# Nanobody edits at the surface of a Streptomyces AfsR/SARP regulator

A loop arginine, set between acidic side chains and a hydrophobic patch, marks this site on an AfsR/SARP family transcriptional regulator from an unclassified Streptomyces. All structures and rankings here are computed, and none reflects a measured affinity.

Target sequence: MRYLILGVTEARDERGAALPLGGMRLRALLAALALRPGRAVPVTELVADVWADELPADATAALQALVGRLRRVLGKDALTSGPGGYRLVARPEDVDLYVFERLARQGGAELEADALADAARTLRNALAVLSREVVDG

Starting nanobody: QVQLVETGGGLVQAGGSLRLSCATSGFLIRFARMGWYRQAPGKERELVASINFNGGTIYADSVKGRFTISRDNAKNTISLEMNSLKPDDTAVYYCNIDYYTPDYGDNWGQGTQVTVSS

The two are predicted to dock like this:
């Protein structure tokens, strides 16, 4: 599973096909979880991330329903719940933001080392992440 | 290479107001959680307010309705507007950035003193 959060939030399966996330709240929840891949995020933080200035009357119940919807899209093993909140089962390399950041940092270091051919290749790969070029699966 | 510069602290009478500001830089800041913590003498450091990349906020119960955190992504700053200040708000206030990755970790400013007199 790949998570794209640098533009409109998307999840793509192993074949590169986009999964149906639907509305803005579900995309906000996925983005909030994907910012912390593999880490439990407290309910209070997720509620603030998803609803910001439009908090529902029963925020905990609304979040549980939204998590249930996200599980149906991603698969039941994509998310875990516990006393620390909710966790996306993912690594940083599954998230486009962290792939882009690593490539940009590597390209910058290669420029400082005057490794210009390497830097050009690395930064071109970073731009490919931004354009969402994917291997068709 | 994150630099955090807090400003806006000082001495104020109870019922008064202050505005703290924290300036920073860098690409990843737009995706970080940023916040204000405070530490009074003899107490542990506590969260006051935080804001995420989406504008979602968390406030400590003791400051809800009196403090407002805000973020300006164009200027790479966060602010804490503090109204109806009480002597119990006296503390050193710290700006914090959490980049969510282990490579960057947590980043803290030097702190700014807020003193609220009776």
């Amino acid at each position: 599973m790949r998570y794209l959060i640098l533009g409109v939030t998307e999840a793509r399966d192993e074949r590169g096909a986009a999964l149906p996330l639907g509305g803005m709240r579900l995309r906000a929840l996925l983005a909030a979880l994907a910012l912390r891949p593999g880490r439990a995020v407290p309910v209070t933080e997720l509620v603030a991330d998803v609803w910001a200035d439009e908090l529902p009357a029963d925020a905990t119940a609304a979040l549980q329903a939204l998590v249930g919807r996200l599980r149906r899209v991603l698969g039941k093993d994509a998310l875990t719940s516990g006393p620390g909140g909710y966790r996306l089962v993912a690594r940083p390399e599954d998230v486009d933001l962290y792939v882009f950041e690593r490539l940009a940092r590597q390209g910058g270091a290669e420029l400082e080392a005057d490794a210009l051919a390497d830097a050009a290749r690395t930064l071109r790969n970073a731009l490919a992440v931004l354009s969402r070029e994917v291997v068709d699966g | 290479q994150v630099q955090l510069v807090e400003t806006g602290g000082g001495l104020v009478q109870a019922g008064g107001s202050l505005r703290l500001s924290c300036a920073t830089s860098g690409f990843l800041i737009r995706f970080a959680r940023m916040g204000w913590y405070r530490q009074a003498p003899g107490k542990e450091r506590e969260l006051v307010a935080s804001i995420n990349f989406n504008g979602g906020t968390i406030y400590a119960d003791s400051v809800k309705g009196r403090f407002t955190i805000s973020r300006d992504n164009a200027k790479n700053t966060i602010s804490l507007e503090m109204n109806s200040l009480k002597p119990d708000d006296t503390a050193v206030y710290y700006c914090n950035i959490d980049y969510y990755t282990p490579d960057y970790g947590d980043n803290w400013g030097q702190g700014t003193q807020v003193t609220v007199s009776s």

That arginine is target Arg36. In the starting model, binder Arg33 and Asn52 meet target Asp49, while binder Phe31, Phe53 and Tyr100 cover target leucines. Every edit is made in the binder, and each variant is compared with the parent sequence, the best design up to that point.

## CDR3 and CDR1 around the loop arginine

With glutamine in place of Tyr100 and proline in place of Tyr104, the variant ranks about level with the parent sequence, which is retained. Position 100 trades target Leu35, Arg36 and Arg39 for target Pro92 and Tyr98, while proline gives up hydrogen bonds to target Glu101 and Arg105. The gains may offset the losses.

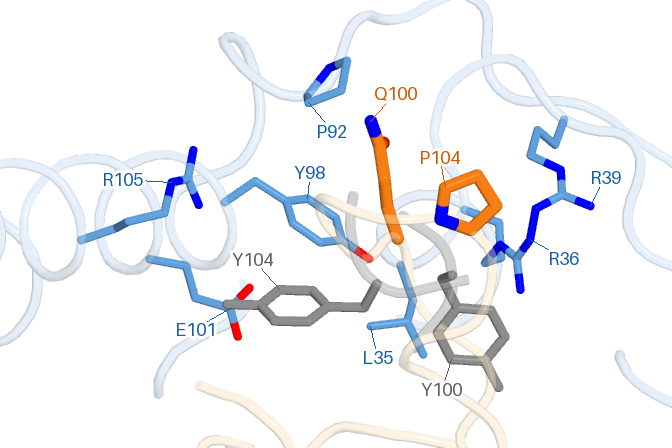
Glutamine in place of Tyr100 and proline in place of Tyr104, with old side chains gray, new ones orange and target residues, including Arg36, Tyr98 and Glu101, blue. Throughout, dashed lines are the polar contacts of just the one model drawn; the text follows the consensus of the predictions, so the two can differ.

Valine in place of Phe31 with glutamate in place of Asp103 ranks lower. In the parent sequence, Phe31 rests on target Leu6 and Leu97, and Asp103 pairs with target Arg105. No reliable pose emerges, but valine may be too short to reach the leucines.

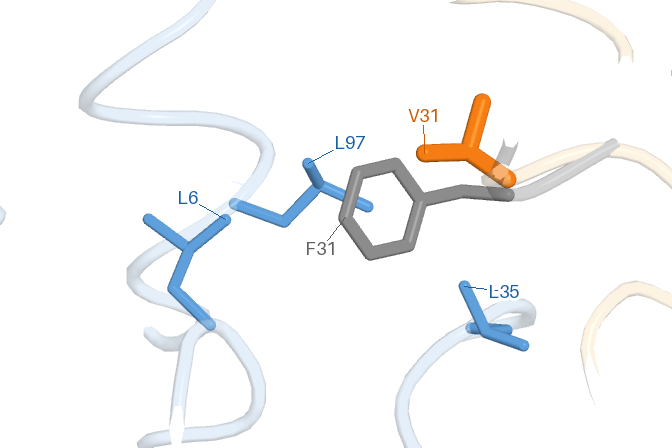
Valine in place of Phe31, overlaid on the parent pose beside target Leu6, Leu35 and Leu97.

Leucine in place of Arg33 and valine in place of Gly56 lower the ranking and leave the pose uncertain. Leucine cannot reproduce the arginine's salt bridge to target Asp49, a plausible cost. The glycine only grazes target Ala48 and Ala52.

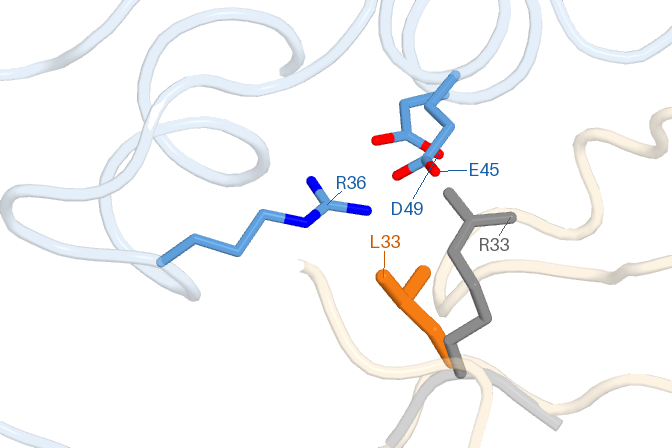
Leucine in place of Arg33, overlaid on the parent pose near target Arg36, Glu45 and Asp49.

A variant carrying tyrosine in place of Leu28 and asparagine in place of Tyr100 ranks lower. The original leucine lies against target Leu97 and Glu101, and the original tyrosine against target Leu35 and Arg36. Either patch could be disturbed, but the model is too uncertain to tell.

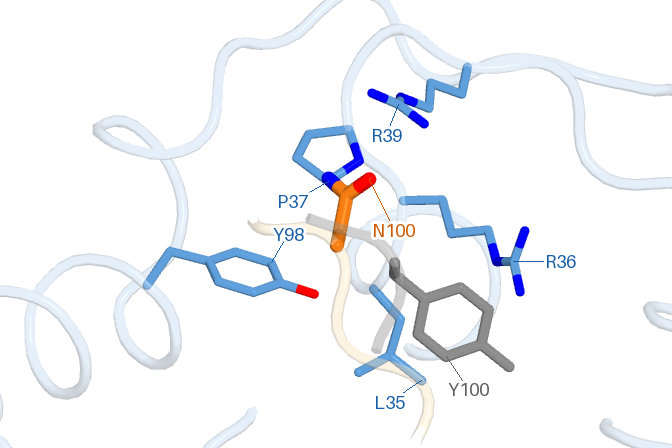
Asparagine in place of Tyr100, with target Leu35, Arg36 and Arg39.

With glutamine in place of Tyr99 and alanine in place of Tyr104, the design ranks lower and has no dependable pose. Tyr99 only brushes target Tyr98, whereas Tyr104 hydrogen-bonds to target Glu101 and Arg105. The earlier proline variant loses those bonds without falling, so they do not fully explain this result.

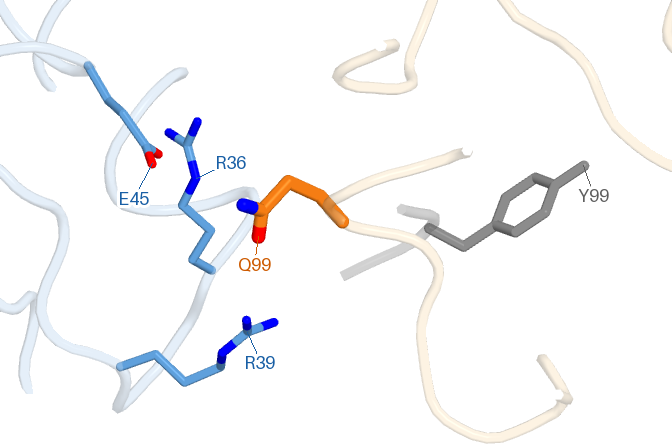
Glutamine in place of Tyr99, overlaid on the parent pose near target Arg36, Arg39 and Glu45.

## The charged residues facing CDR2 and CDR3

Lysine in place of both Asn52 and Tyr104 ranks lower. Asn52 hydrogen-bonds to target Asp49 and Tyr104 to target Glu101, so positive charges might seem suitable. The variant cannot be placed reliably, however, suggesting that charge alone does not replace a well-fitted polar contact.

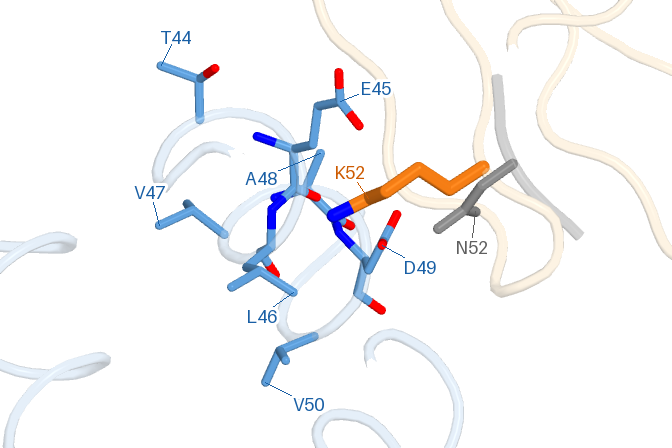
Lysine in place of Asn52, overlaid on the parent pose beside target Glu45, Ala48 and Asp49.

Aspartate in place of Tyr100, together with glutamate in place of Asp103, gives a lower rank. The original residues meet target Leu35, Arg36, Arg39 and Arg105, and the new pose is unresolved. Despite the nearby arginines, a carboxylate may be poorly accommodated against the leucine.

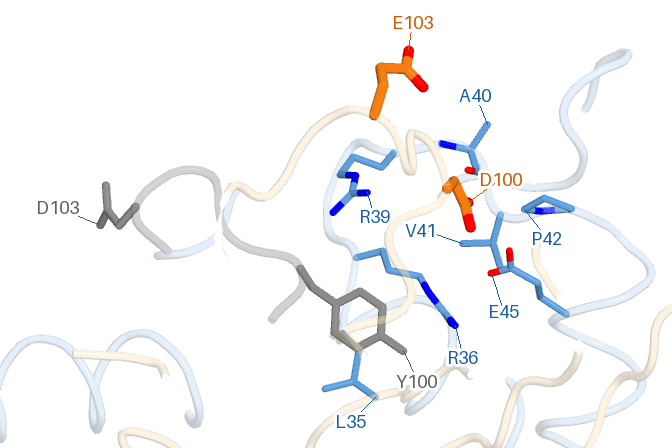
Aspartate in place of Tyr100 and glutamate in place of Asp103, overlaid on the parent pose near target Leu35, Arg36 and Arg39.

With arginine in place of Tyr99 and tyrosine in place of Thr101, the variant ranks higher and becomes the parent sequence. Threonine reaches only target Tyr98, while the new ring also covers target Pro37 and Pro92. Arg99 has no persistent contact, so ring packing is the likelier contributor, although neither edit is isolated. The pose shifts, and binder Phe27 and Leu28 lose their packing.

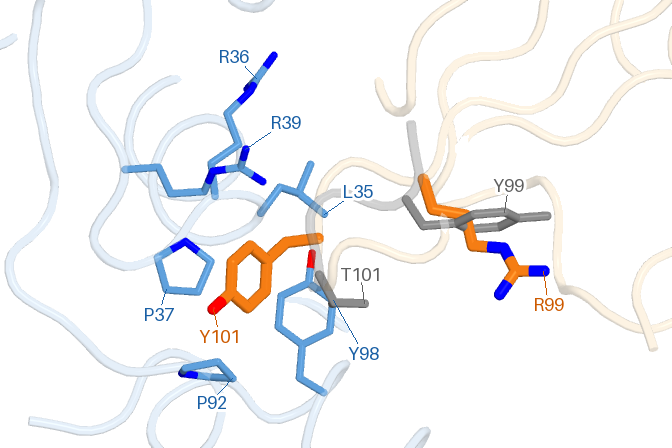
Arginine in place of Tyr99 and tyrosine in place of Thr101, with target Pro37, Pro92 and Tyr98.

## The aromatic contacts and the CDR2 rim

Arginine in place of Gly56 with tryptophan in place of Tyr101 ranks lower. Arg56 settles against target Ala48, and tryptophan keeps the tyrosine's partners while adding target Arg39 and a backbone hydrogen bond to target Tyr98. These added contacts do not explain the decline.

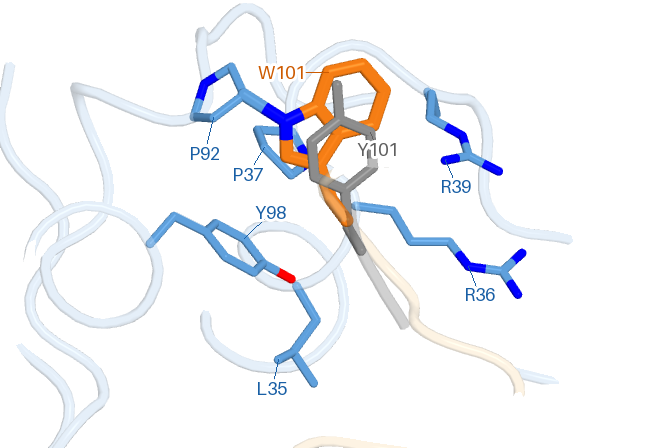
Tryptophan in place of Tyr101, with target Pro37, Arg39, Pro92 and Tyr98.

Tyrosine in place of Phe53 and threonine in place of Gly56 send the ranking far lower, with no trustworthy pose. Phe53 sits against target Ala31, Ala32, Leu35 and Asp49, a largely nonpolar surface where a hydroxyl could be costly to bury. Threonine may also restrict the loop beside target Ala52.

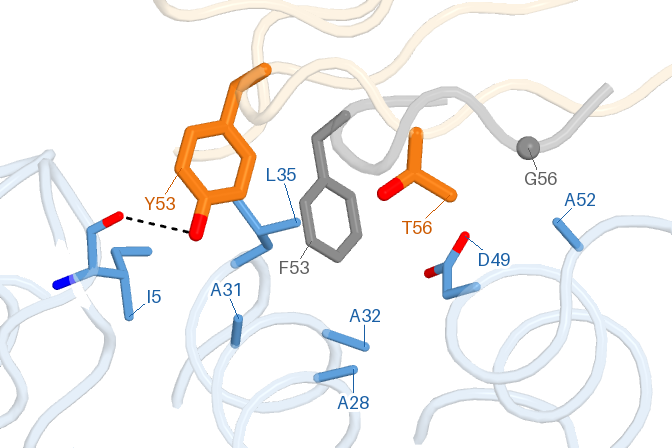
Tyrosine in place of Phe53 and threonine in place of Gly56, with target Ala31, Leu35 and Ala52.

The variant with tryptophan in place of Phe31 and methionine in place of Pro102 ranks far lower. Its placement is uncertain, but tryptophan may be too bulky for the phenylalanine's seat on target Leu6 and Leu97. The proline has no lasting target contact, though it could help shape CDR3.

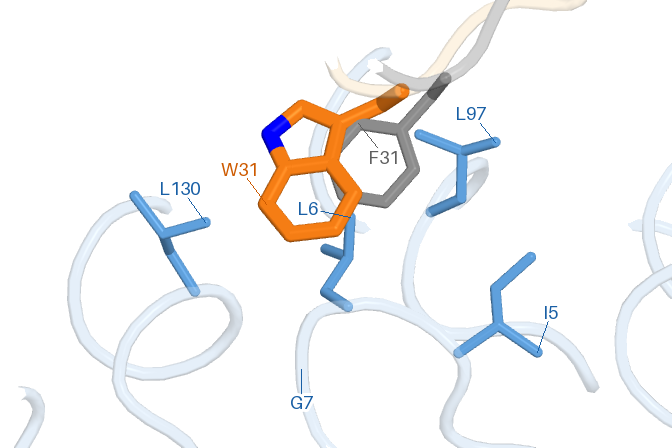
Tryptophan in place of Phe31, with target Ile5, Leu6 and Leu97.

Glutamine in place of Gly56 plus tyrosine in place of Asp103 ranks lower. Gln56 gains packing on target Ala52 and a hydrogen bond to the backbone of target Val50, while Tyr103 merely skims target Arg39. Losses elsewhere may outweigh this: binder Asn54 releases the backbone of target Asp49, and binder Tyr101 leaves target Pro37.

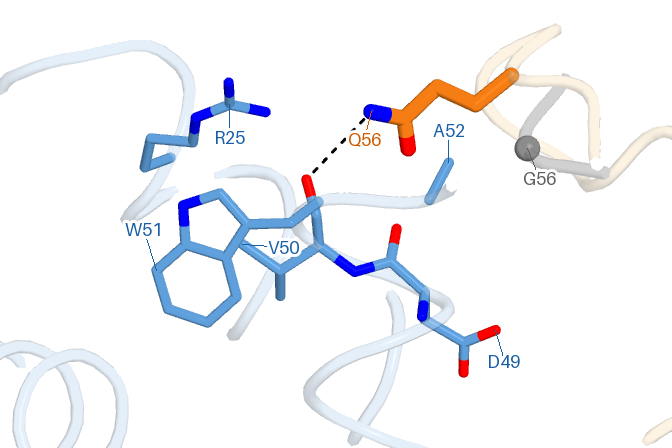
Glutamine in place of Gly56, with target Asp49, Val50 and Ala52.

With leucine in place of Tyr100 and phenylalanine in place of Tyr101, the rank is far lower and the pose unreliable. The tyrosines together span target Leu35, Arg36, Pro37, Pro92 and Tyr98. Hydrophobic character alone appears insufficient on this mixed surface.

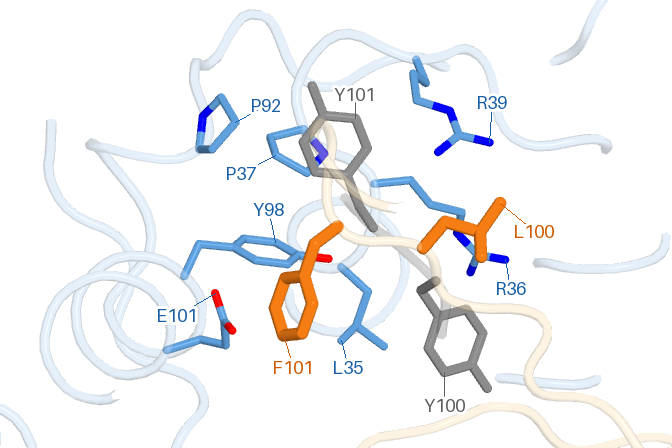
Leucine in place of Tyr100 and phenylalanine in place of Tyr101, with target Leu35, Arg36 and Tyr98.

Valine in place of Phe31 combined with tryptophan in place of Gly56 ranks lower. Tryptophan spreads across target Met24, Ala28, Val50 and Ala52, but valine loses target Leu6 and Leu97, and binder Asn54 loses its bond to target Asp49. New rim packing apparently fails to compensate.

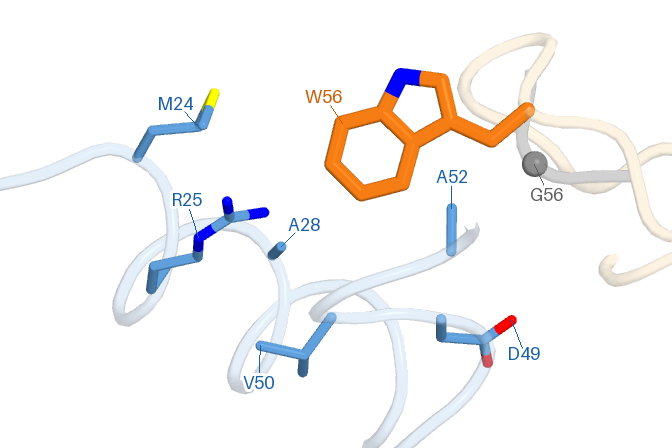
Tryptophan in place of Gly56, with target Met24, Ala28, Val50 and Ala52.

Phenylalanine in place of both Arg33 and Tyr101 ranks far lower, without a credible pose. Removing Arg33 should relieve repulsion from target Arg36, but it also takes a positive charge away from an acidic neighborhood. The missing tyrosine hydroxyl near target Pro37 and Pro92 may matter too.

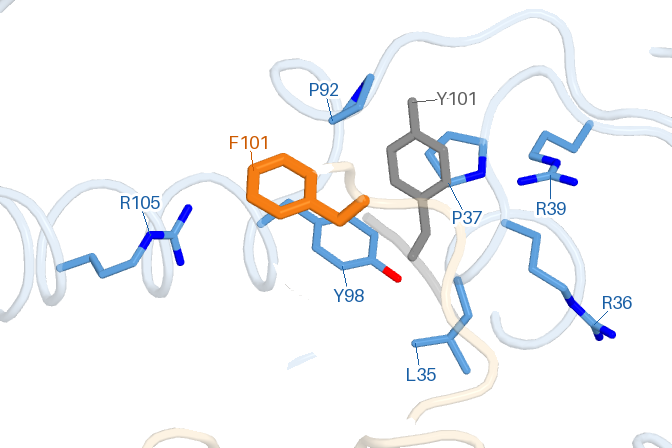
Phenylalanine in place of Tyr101, with target Pro37, Pro92 and Tyr98.

## The loop bases and the hydrophobic patch

Serine in place of Met34 and asparagine in place of Asp106 move the ranking higher, and both are carried forward. Neither position holds a target contact before or after, though binder Ile58 now meets target Asp53. The effect may be indirect, through loop positioning.

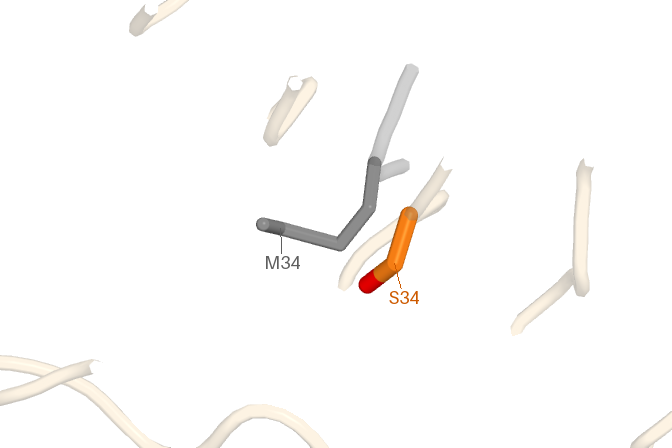
Serine in place of Met34, with no target residue near enough to draw.

With isoleucine in place of Phe53 and glycine in place of Arg99, the variant ranks higher and becomes the parent sequence. Isoleucine keeps target Ala31, Ala32 and Leu35 but leaves target Asp49, against which binder Arg33 and Asn52 now pack. Binder Asn54 gains a hydrogen bond to the backbone of target Ala28. Position 99 exchanges the salt bridge it has by now formed with target Glu101 for a backbone hydrogen bond to target Arg36. Smaller side chains may let the loops seat better, even though binder Tyr100 and Tyr101 lose some packing.

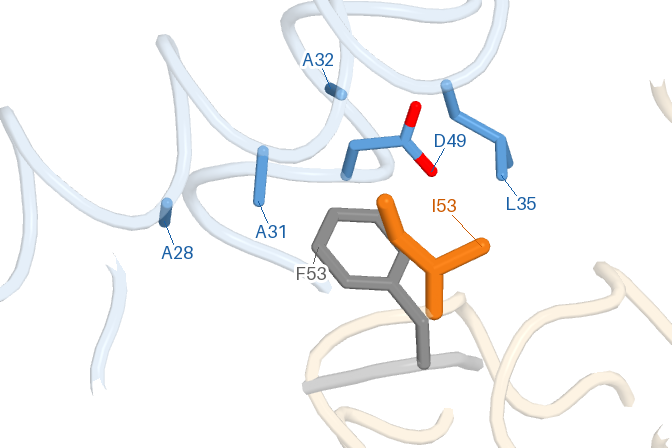
Isoleucine in place of Phe53, with target Ala31, Ala32, Leu35 and Asp49.

Methionine in place of Phe31 with glutamate in place of Thr57 ranks far lower. Methionine keeps target Ile5, Leu6 and Leu97, and position 57 still grazes target Ala52 and Asp53, but binder Asn54 loses its bond to target Ala28. Contacts explain little of so large a drop, though the missing ring or repulsion from target Asp53 may contribute.

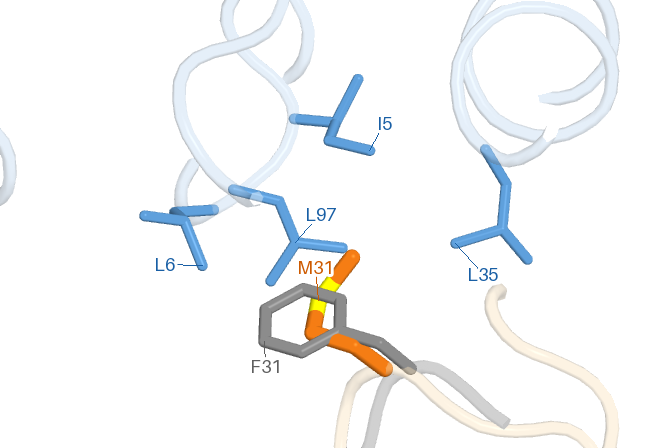
Methionine in place of Phe31, with target Ile5, Leu6 and Leu97.

## The whole interface

The best design carries Ser34, Ile53, Gly99, Tyr101 and Asn106. It ranks far higher than the start, and its interface is predicted with confidence.

Final nanobody: QVQLVETGGGLVQAGGSLRLSCATSGFLIRFARSGWYRQAPGKERELVASININGGTIYADSVKGRFTISRDNAKNTISLEMNSLKPDDTAVYYCNIDGYYPDYGNNWGQGTQVTVSS

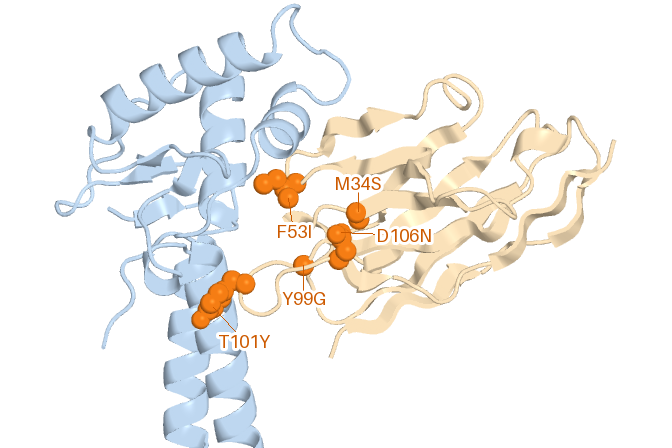
The final complex, with the target pale blue, the binder pale orange and side chains that differ from the start as orange spheres.

The predictions favor phenylalanine at binder position 31 over target Ile5, Leu6 and Leu97, and a compact hydrophobe at 53 over target Ala31, Ala32 and Leu35. Binder Arg33 pairs with target Glu45 and Asp49, and asparagines at 52 and 54 hydrogen-bond to the target backbone. Target Arg36 is met by binder Asp98, the Gly99 backbone and Tyr104, while binder tyrosines at 100 and 101 cover the surface around target Tyr98.

The predictions disfavor replacing binder Phe31, Arg33 or Gly56, and exchanging binder Tyr101 for another aromatic, although all this evidence comes from paired edits. Extra bulk at the rim appears less useful than preserving the central packing and backbone hydrogen bonds.